Biochemist: A lone tyrosine sits on a strand of our target, a BON domain-containing protein from the Terrabacteria group. The binder facing it is an antibody Fv.

Target: MPLEDKQTRRLVEREVAKHPIDSSLMTVAVINGVAYLGGRAGPLRGALGRGVDVKRELGLIAEAVSQLRGIQDVVNDVQLGL

Starting design: VH: QVQLVQSGAEVKKPGSSVKVSCKASGGTYNIYAISWVRQAPGQGLEWMGWIIPILGITNYAQKFQGRVIITADESSNTAYMELNSLKSEDTAVYYCAKDVGNDEGSKIKDLNNGLEIWGQGTMVTVSS VL: DIVLTQTPLSLPVSLGDQASISCRSSQSLEDIFNNNALHWYLQKPGQSPKLLIYKASNRASGVPDRFSGSGSGTDFTLKISRVEAEDLGVYFCSQNLQVSLYTFGAGTKLELK

Predicted complex (target, then binder):
């Protein structure tokens, strides 16, 4: 099996972190240009999470990751709720 | 066109284990998940778990957690399902199945597309 | 756990009849892409299940247009406009909304009167 692309994974992780959601339980992997987004995501606590649609944010994340250099495909397997 | 070919039928005693193989052939093995589903005689379909072979990531139905081990050997394009501590109620046909993912034009593949490609099934009989 | 309830469990028909099969979910099946993660399979005797409809309303490759799926949220329907002999068998709905965890309805047997 090819090794995980650690540099591209870091770009994906940075993209995820730009969004106002609790992504602490998300799993990110990048192998052979395929980004896997898994685990769980939910709303941030308090004012930071107020009015945020986590489902919509996850869709925006998947789209943004798909546009990153070195990404051919995105597999989205993120579950809503922490 | 990808095809899934499973190992042959098995007869097992209670308390033993079974390992069923599922070999993918006939196309690009861009596999996002392989599921295992069983069907007891005259009964409905019961999902057991899945694996994403390129990542080695697995997820198991709660009923089978602790008894099922799903693995894959990407070099041989083969997935395996091992069920331990067999009981008579584990007598069933065991299927492997995969989704096809989203349309070819989309870079985003979700795992919610259903199971389009099924293996032929492997009968496992557990009797004393 | 998401429970799928199919009705009826047995559906006797004559060839040429319309047929309608219901699947109800214990919770909404709308995914993060605003699709309903609800699928329909036909299993003919002695065969593996075959995907008919995915994401509530999309026909799988090679499925005749007499099959149609509809519904959203928690209530879904499979319709066959004119039943043919090759359509007889057991129909299952399934869902895989959360963590790619599949569950199946109990099945509806479409059989001749």
């Amino acid at each position: 099996m090819p090794l995980e692309d650690k540099q591209t994974r870091r770009l994906v992780e940075r993209e995820v972190a730009k969004h106002p959601i609790d992504s602490s339980l998300m799993t990110v992997a990048v192998i052979n240009g395929v980004a896997y987004l898994g685990g769980r995501a939910g709303p941030l606590r308090g004012a930071l999470g107020r009015g945020v649609d986590v489902k919509r944010e996850l869709g925006l994340i998947a789209e943004a990751v798909s546009q990153l250099r070195g990404i051919q495909d995105v597999v989205n397997d993120v579950q809503l709720g922490l | 066109q990808v095809q899934l070919v499973q190992s042959g039928a098995e007869v097992k005693k209670p308390g033993s284990s079974v390992k069923v193989s599922c070999k993918a052939s006939g196309g690009t093995y861009n596999i996002y998940a392989i599921s295992w589903v069983r069907q007891a005689p005259g009964q409905g379909l019961e999902w057991m778990g899945w694996i994403i072979p390129i990542l080695g990531i697995t997820n198991y139905a709660q009923k089978f957690q602790g008894r099922v081990i799903i693995t894959a050997d990407e070099s041989s394009n083969t997935a395996y399902m091992e069920l331990n501590s067999l009981k008579s109620e584990d007598t069933a046909v065991y299927y492997c199945a995969k989704d096809v993912g989203n349309d070819e034009g989309s870079k985003i593949k979700d795992l919610n597309n259903g199971l389009e490609i099924w293996g032929q099934g492997t009968m496992v009989t557990v009797s004393s | 756990d998401i429970v799928l309830t199919q009705t009826p469990l047995s559906l006797p028909v004559s060839l040429g009849d319309q047929a309608s099969i219901s699947c109800r979910s214990s919770q909404s099946l709308e995914d993060i892409f605003n699709n309903n993660a609800l699928h329909w399979y036909l299993q003919k005797p002695g065969q593996s299940p075959k995907l008919l409809i995915y994401k509530a309303s999309n026909r799988a490759s090679g499925v005749p247009d007499r099959f149609s799926g509809s519904g959203s949220g928690t209530d879904f329907t499979l319709k066959i406009s004119r039943v043919e002999a090759e359509d007889l068998g057991v129909y299952f709905c399934s869902q895989n909304l959360q963590v790619s965890l599949y569950t199946f309805g109990a099945g509806t047997k479409l059989e001749l009167k």

Structural biologist: That is Tyr36. Target residues go unprefixed, while H: and L: mark the binder's heavy and light chains, each numbered sequentially. Every structure and outcome we discuss is a model's prediction rather than a measurement.

Biochemist: The first trial combines H:I52L, H:K109S and L:Q98E. What do the original residues do?

Structural biologist: H:Ile52 rests on Tyr36 and L:Gln98 grazes Gln79. H:Lys109, in CDR-H3, forms a salt bridge with Asp73 and pairs its backbone with Val74 and Asn76. The predicted loss against the starting design, our incumbent, is large. No reliable pose emerges, and no single mutation can be blamed from this trial.

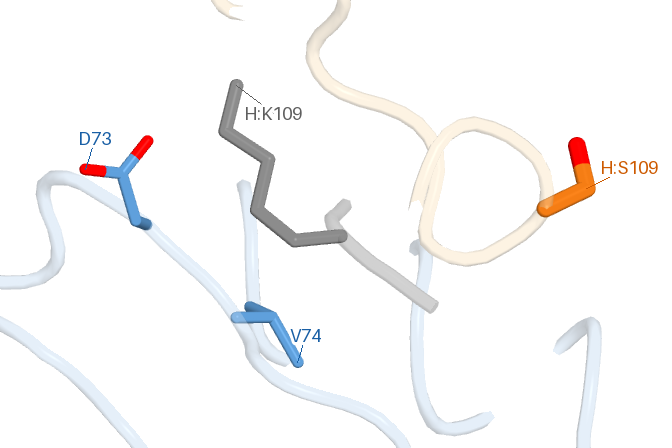
H:K109S laid onto the earlier pose near Asp73 and Val74, with the old side chain gray, the new orange and target residues blue. Throughout, dashed lines are the polar contacts of just the one model drawn; only those that persist from model to model count as bonds in the text.

Biochemist: What about H:L111G, where leucine lies against Val75 and Asp77?

Structural biologist: It comes out behind in the prediction. Glycine keeps neither contact, so this spot probably needs a side chain to cover it.

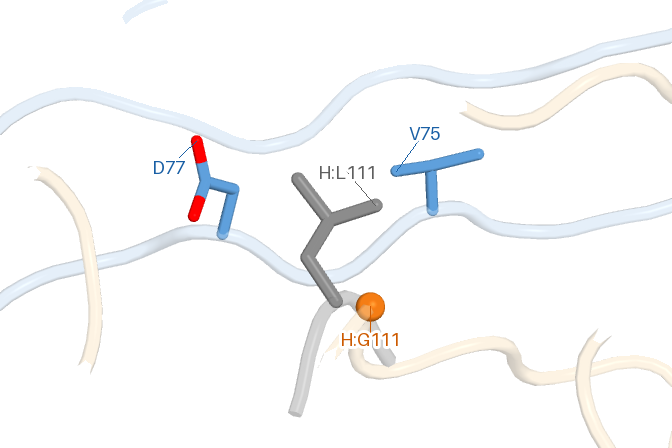
H:L111G beside Val75 and Asp77.

Biochemist: And H:K109S alone, replacing Asp73's partner?

Structural biologist: Far inferior by the score, with no dependable pose. Serine can make the same backbone bonds in principle, so I infer that a larger side chain helps support that pairing.

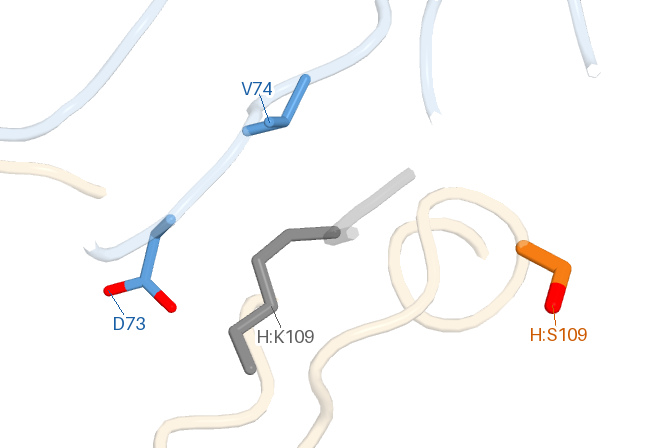
H:K109S laid onto the earlier pose, with Asp73 and Val74.

Biochemist: In CDR-H2, how do H:P53A, H:I54L and H:I57L fare?

Structural biologist: The proline has no lasting contact, H:Ile54 touches Ile31, and H:Ile57 touches Tyr36. The predicted effect is negative. H:Leu54 shifts to Val34 and H:Leu57 stays on Tyr36, but H:Ile52 leaves that ring, suggesting a changed loop fit.

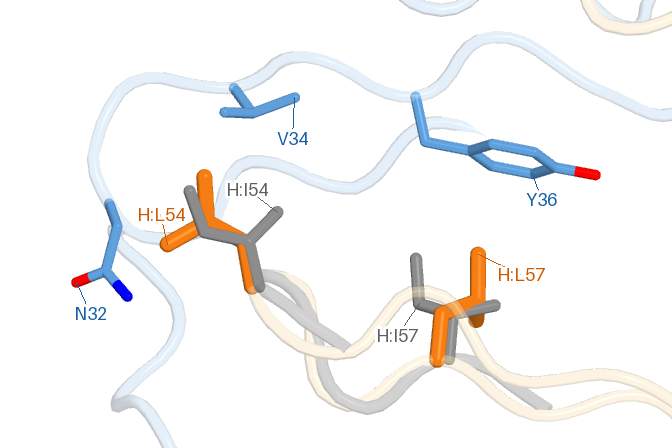
H:I54L and H:I57L with Asn32, Val34 and Tyr36, the old binder laid onto the new pose.

Biochemist: Next come H:Y32I, L:F33L and L:S100T.

Structural biologist: H:Tyr32 meets Val75, L:Phe33 meets Asn76, and the serine has no regular partner. The trial is a predicted loss. Both aromatic contacts vanish, while L:Thr100 only brushes Asp77. The smaller replacements for the rings may lack reach.

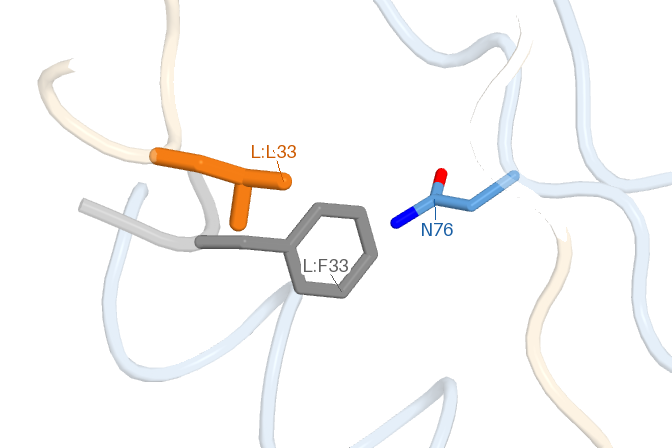
L:F33L beside Asn76.

Biochemist: What happens with H:K107S plus L:I32E?

Structural biologist: H:Lys107 hydrogen-bonds to the backbones of Ser66, Ile71 and Val74, and L:Ile32, in CDR-L1, nestles among Lys55, Leu58 and Leu80. The variant falls far behind in the prediction and cannot be placed confidently. Shortening the lysine or putting charge beside leucines could each be responsible.

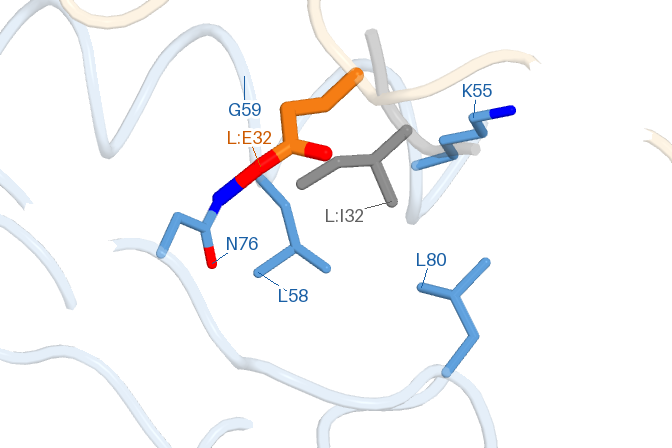
L:I32E with Lys55, Leu58, Asn76 and Leu80.

Biochemist: H:I52V and L:D31L alter a residue on Tyr36 and one skimming Lys55. The result?

Structural biologist: A large predicted loss. H:Val52 no longer holds Tyr36, L:Leu31 still skims Lys55, and H:Lys109 loses its backbone bond to Asn76. Valine may be too short, though the mutations aren't separated.

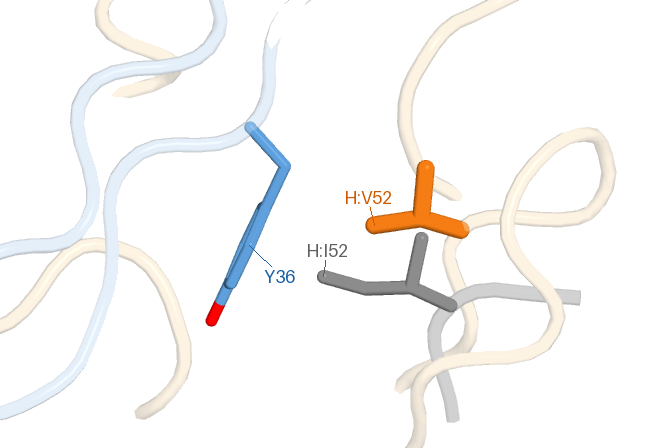
H:I52V beside Tyr36.

Biochemist: Suppose the lysine bridging to Asp73 becomes aromatic, H:K109Y?

Structural biologist: It is about level by the score, so the starting design remains the incumbent. Tyrosine keeps the backbone pairing and leans on Val75, perhaps offsetting the lost salt bridge. H:Leu111 comes off Val75.

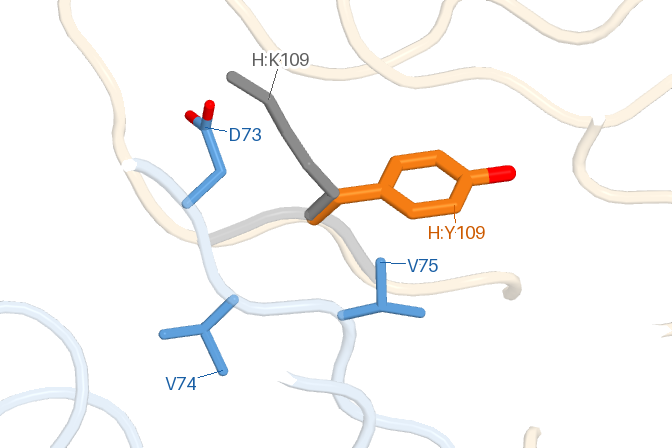
H:K109Y with Asp73, Val74 and Val75.

Biochemist: What do H:P53N, H:S106T and L:S100D do together?

Structural biologist: H:Ser106 just reaches Asp73, and the other two have no persistent contact. The predicted effect is strongly negative, with no trustworthy pose. Those sparse contacts don't explain it, although replacing a proline could alter a loop's shape.

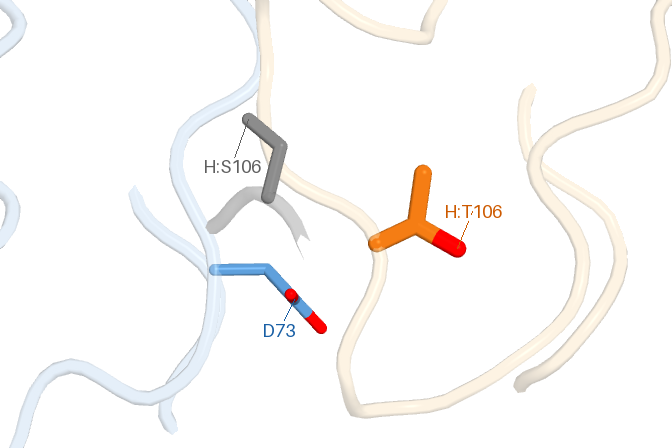
H:S106T laid onto the earlier pose beside Asp73.

Biochemist: How about H:L55I, H:D110S and H:L111I?

Structural biologist: H:Leu55 covers Ile31 and Tyr36, H:Asp110 grazes Asn76, and H:Leu111 covers Val75 and Asp77. This design is superior by the score and becomes the incumbent. H:Ile55 adds Val34, H:Ser110 still grazes Asn76, and H:Ile111 keeps only Asp77. Broader hydrophobic packing may help, as may removing a negative charge near an acidic strand.

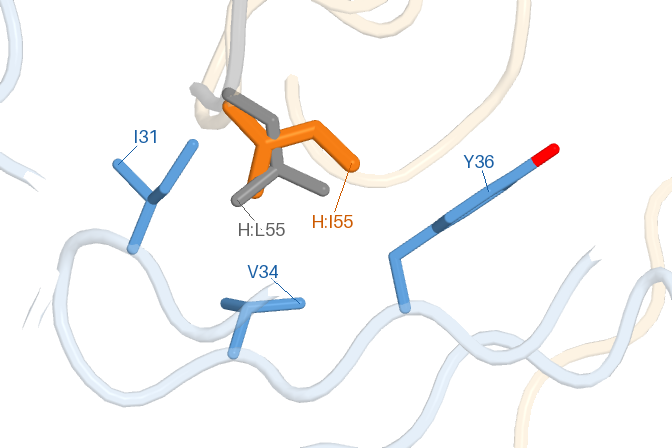
H:L55I with Ile31, Val34 and Tyr36, the old binder laid onto the new pose.

Biochemist: Then H:K109Y on this incumbent, again replacing the partner of Asp73?

Structural biologist: Now the predicted effect is positive, and the mutation is kept. Tyrosine again preserves both backbone bonds and lies on Val75, but this time H:Ile111 joins it there, whereas H:Leu111 withdraws in the earlier trial. The ring may fit better beside the altered neighbours. A mutation that is neutral in one design can be useful in another.

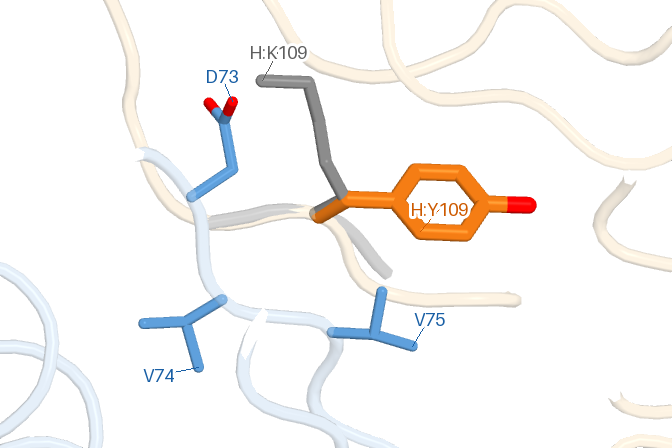
H:K109Y beside Asp73, Val74 and Val75.

Biochemist: Where does the combination of H:I54D, L:I32D and L:F33Y land?

Structural biologist: H:Ile54 sits on Val34, with a backbone hydrogen bond to Asn32. L:Ile32 contacts Lys55, Leu58 and Leu80, while L:Phe33 lightly touches Lys55, Gly59 and Asn76. The variant is far inferior by the score, and its placement is uncertain. Aspartate is costly to bury, so two of them against nonpolar patches are a plausible cause. The tyrosine's share is unknown.

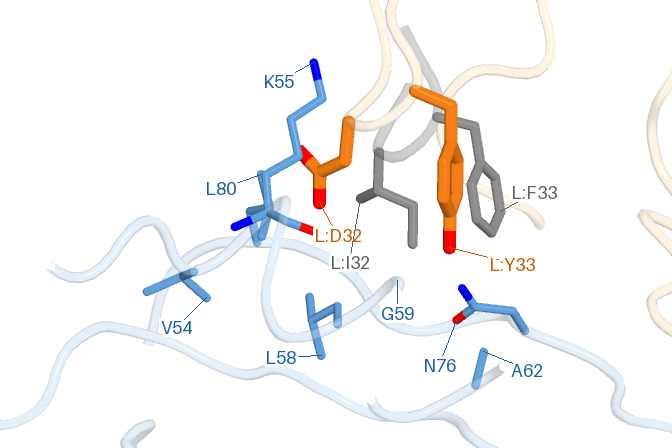
L:F33Y and L:I32D laid onto the earlier pose near Lys55, Leu58, Asn76 and Leu80.

Biochemist: And two glycines, H:N30G and L:V99G?

Structural biologist: H:Asn30, in CDR-H1, has no stable partner, and L:Val99, in CDR-L3, only brushes Gln79. The pair brings a predicted gain, and both enter the incumbent. H:Gly30 stays out of contact and L:Gly99 skims Asp77 and Gln79. Elsewhere, H:Trp50 and H:Ile52 settle onto Tyr36, and H:Tyr109 onto Asp73. The benefit looks indirect, perhaps from loops seating more easily, and could come from either glycine.

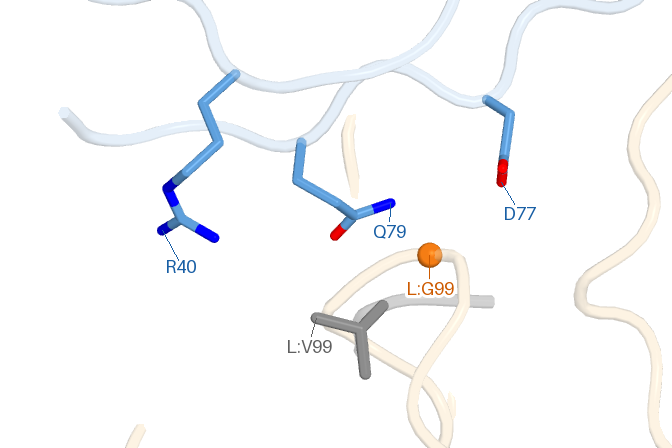
L:V99G with Arg40, Asp77 and Gln79.

Biochemist: H:N113D changes a CDR-H3 residue with no regular hold on the target. What follows?

Structural biologist: It comes out far behind in the prediction. The aspartate has no lasting contact either, yet H:Trp50 and H:Ile52 leave Tyr36, and H:Ile31 leaves Val34. I suspect the new charge disturbs how the loops sit together, which could shift contacts some distance away.

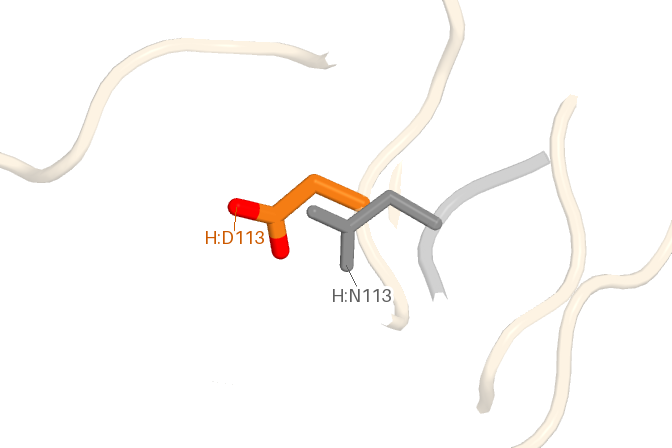
H:N113D, with no target residue near enough to be drawn.

Biochemist: Take H:I108L, H:I111F and L:G99S.

Structural biologist: H:Ile108 lies against Ala62 and Glu63 on the helix, H:Ile111 against Asp77, and L:Gly99 grazes Asp77 and Gln79. The predicted loss is large. H:Leu108 trades Glu63 for Val74, H:Phe111 adds Val75, and L:Ser99 hydrogen-bonds to Asp77. However, H:Trp50 and H:Ile52 again lose Tyr36, so the new local contacts may come at the expense of the overall fit.

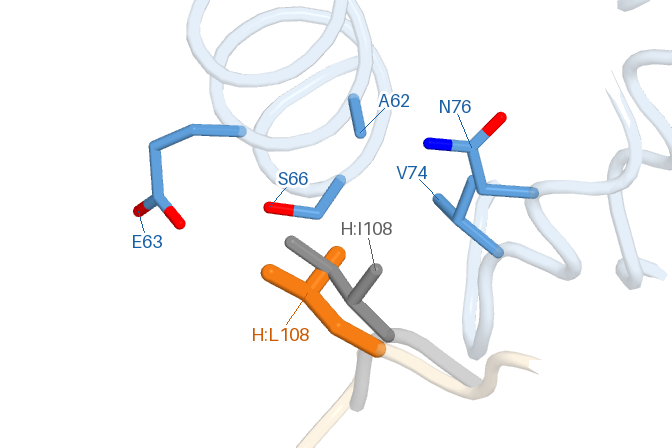
H:I108L with Ala62, Glu63, Ser66, Val74 and Asn76.

Biochemist: What of H:G56K, H:I57L and L:I32N?

Structural biologist: In the incumbent, H:Gly56 just meets Pro2, H:Ile57 rests on Tyr36, and L:Ile32 on Asn76 and Leu80. By the score, the variant is far inferior. H:Lys56 presses against Pro2 and H:Leu57 keeps Tyr36, but L:Asn32 retains only Leu80, and Tyr36 loses H:Trp50 and H:Ile52. Glutamate, aspartate and asparagine in place of L:Ile32 all accompany large predicted losses. That suggests a nonpolar preference, though none is tested alone.

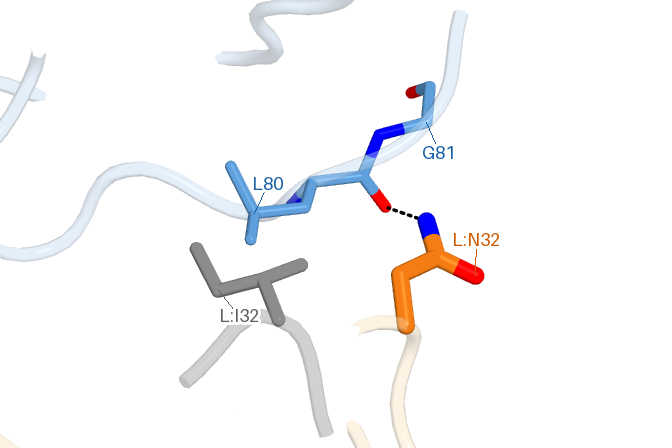
L:I32N near Leu80 and Gly81, the old binder laid onto the new pose.

Biochemist: How do H:Y109F and H:I111M compare with the incumbent?

Structural biologist: H:Tyr109 covers Asp73 and Val75 while pairing with the strand, and H:Ile111 touches Asp77. The predicted effect is negative. Phenylalanine keeps the pairing and Val75 but loses Asp73, methionine spans Val75 and Asp77, and H:Trp50 slips off Tyr36. The tyrosine hydroxyl may matter, or flexible methionine may brace the loop less well.

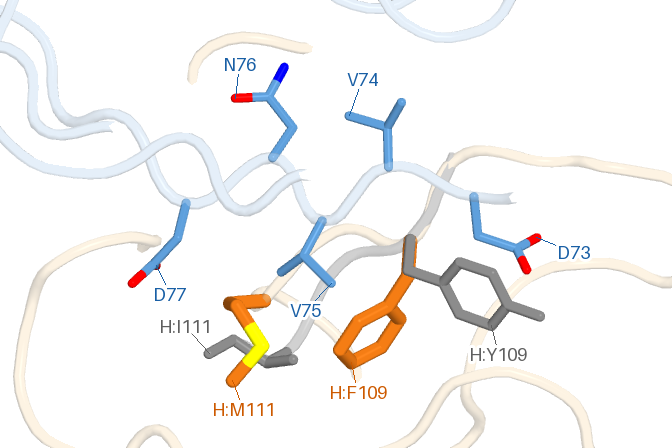
H:Y109F and H:I111M along the stretch from Asp73 to Asp77.

Biochemist: Which design is best overall?

Structural biologist: The one carrying H:N30G, H:L55I, H:K109Y, H:D110S, H:L111I and L:V99G. It comes out far ahead of the start in the prediction, with a confidently modelled interface.

Final design: VH: QVQLVQSGAEVKKPGSSVKVSCKASGGTYGIYAISWVRQAPGQGLEWMGWIIPIIGITNYAQKFQGRVIITADESSNTAYMELNSLKSEDTAVYYCAKDVGNDEGSKIYSINNGLEIWGQGTMVTVSS VL: DIVLTQTPLSLPVSLGDQASISCRSSQSLEDIFNNNALHWYLQKPGQSPKLLIYKASNRASGVPDRFSGSGSGTDFTLKISRVEAEDLGVYFCSQNLQGSLYTFGAGTKLELK

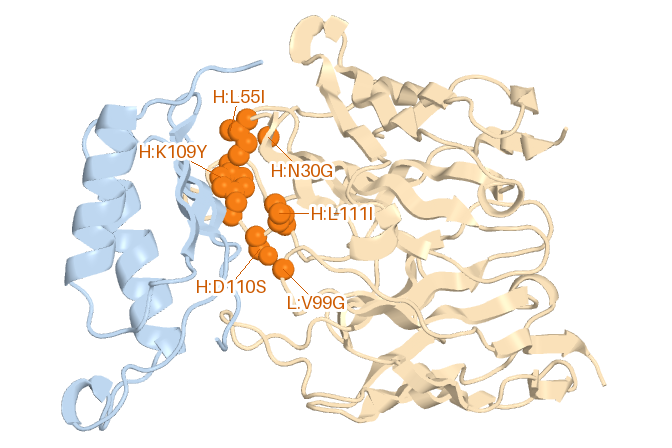
The final complex, with the target pale blue, the binder pale orange and side chains that differ from the start as orange spheres.

Biochemist: So what does this target want from a binder?

Structural biologist: The predictions favor a CDR-H3 that pairs its backbone with Val74 and Asn76. Around that pairing, H:Lys107 reaches Ser66, H:Ile108 meets the helix, and H:Ile111 covers Asp77. Position H:109 needs a large side chain, with tyrosine preferred in the design that also has H:Ile55, H:Ser110 and H:Ile111.

They also favor nonpolar cover for Ile31, Val34 and Tyr36, supplied by H:Trp50 and the CDR-H2 isoleucines. On the light chain, hydrophobic L:Ile32 and L:Phe33 lie by Asn76, the former also reaching Leu80, while L:Glu30 and L:Asn34 give Lys55 polar partners.

The clearest things to avoid are serine at H:109, glycine at H:111 and aspartate at H:113. Less certainly, since the evidence comes from combined mutations, the predictions disfavor polar replacements for L:Ile32 and even conservative swaps of H:Ile52, H:Ile54 and H:Ile57.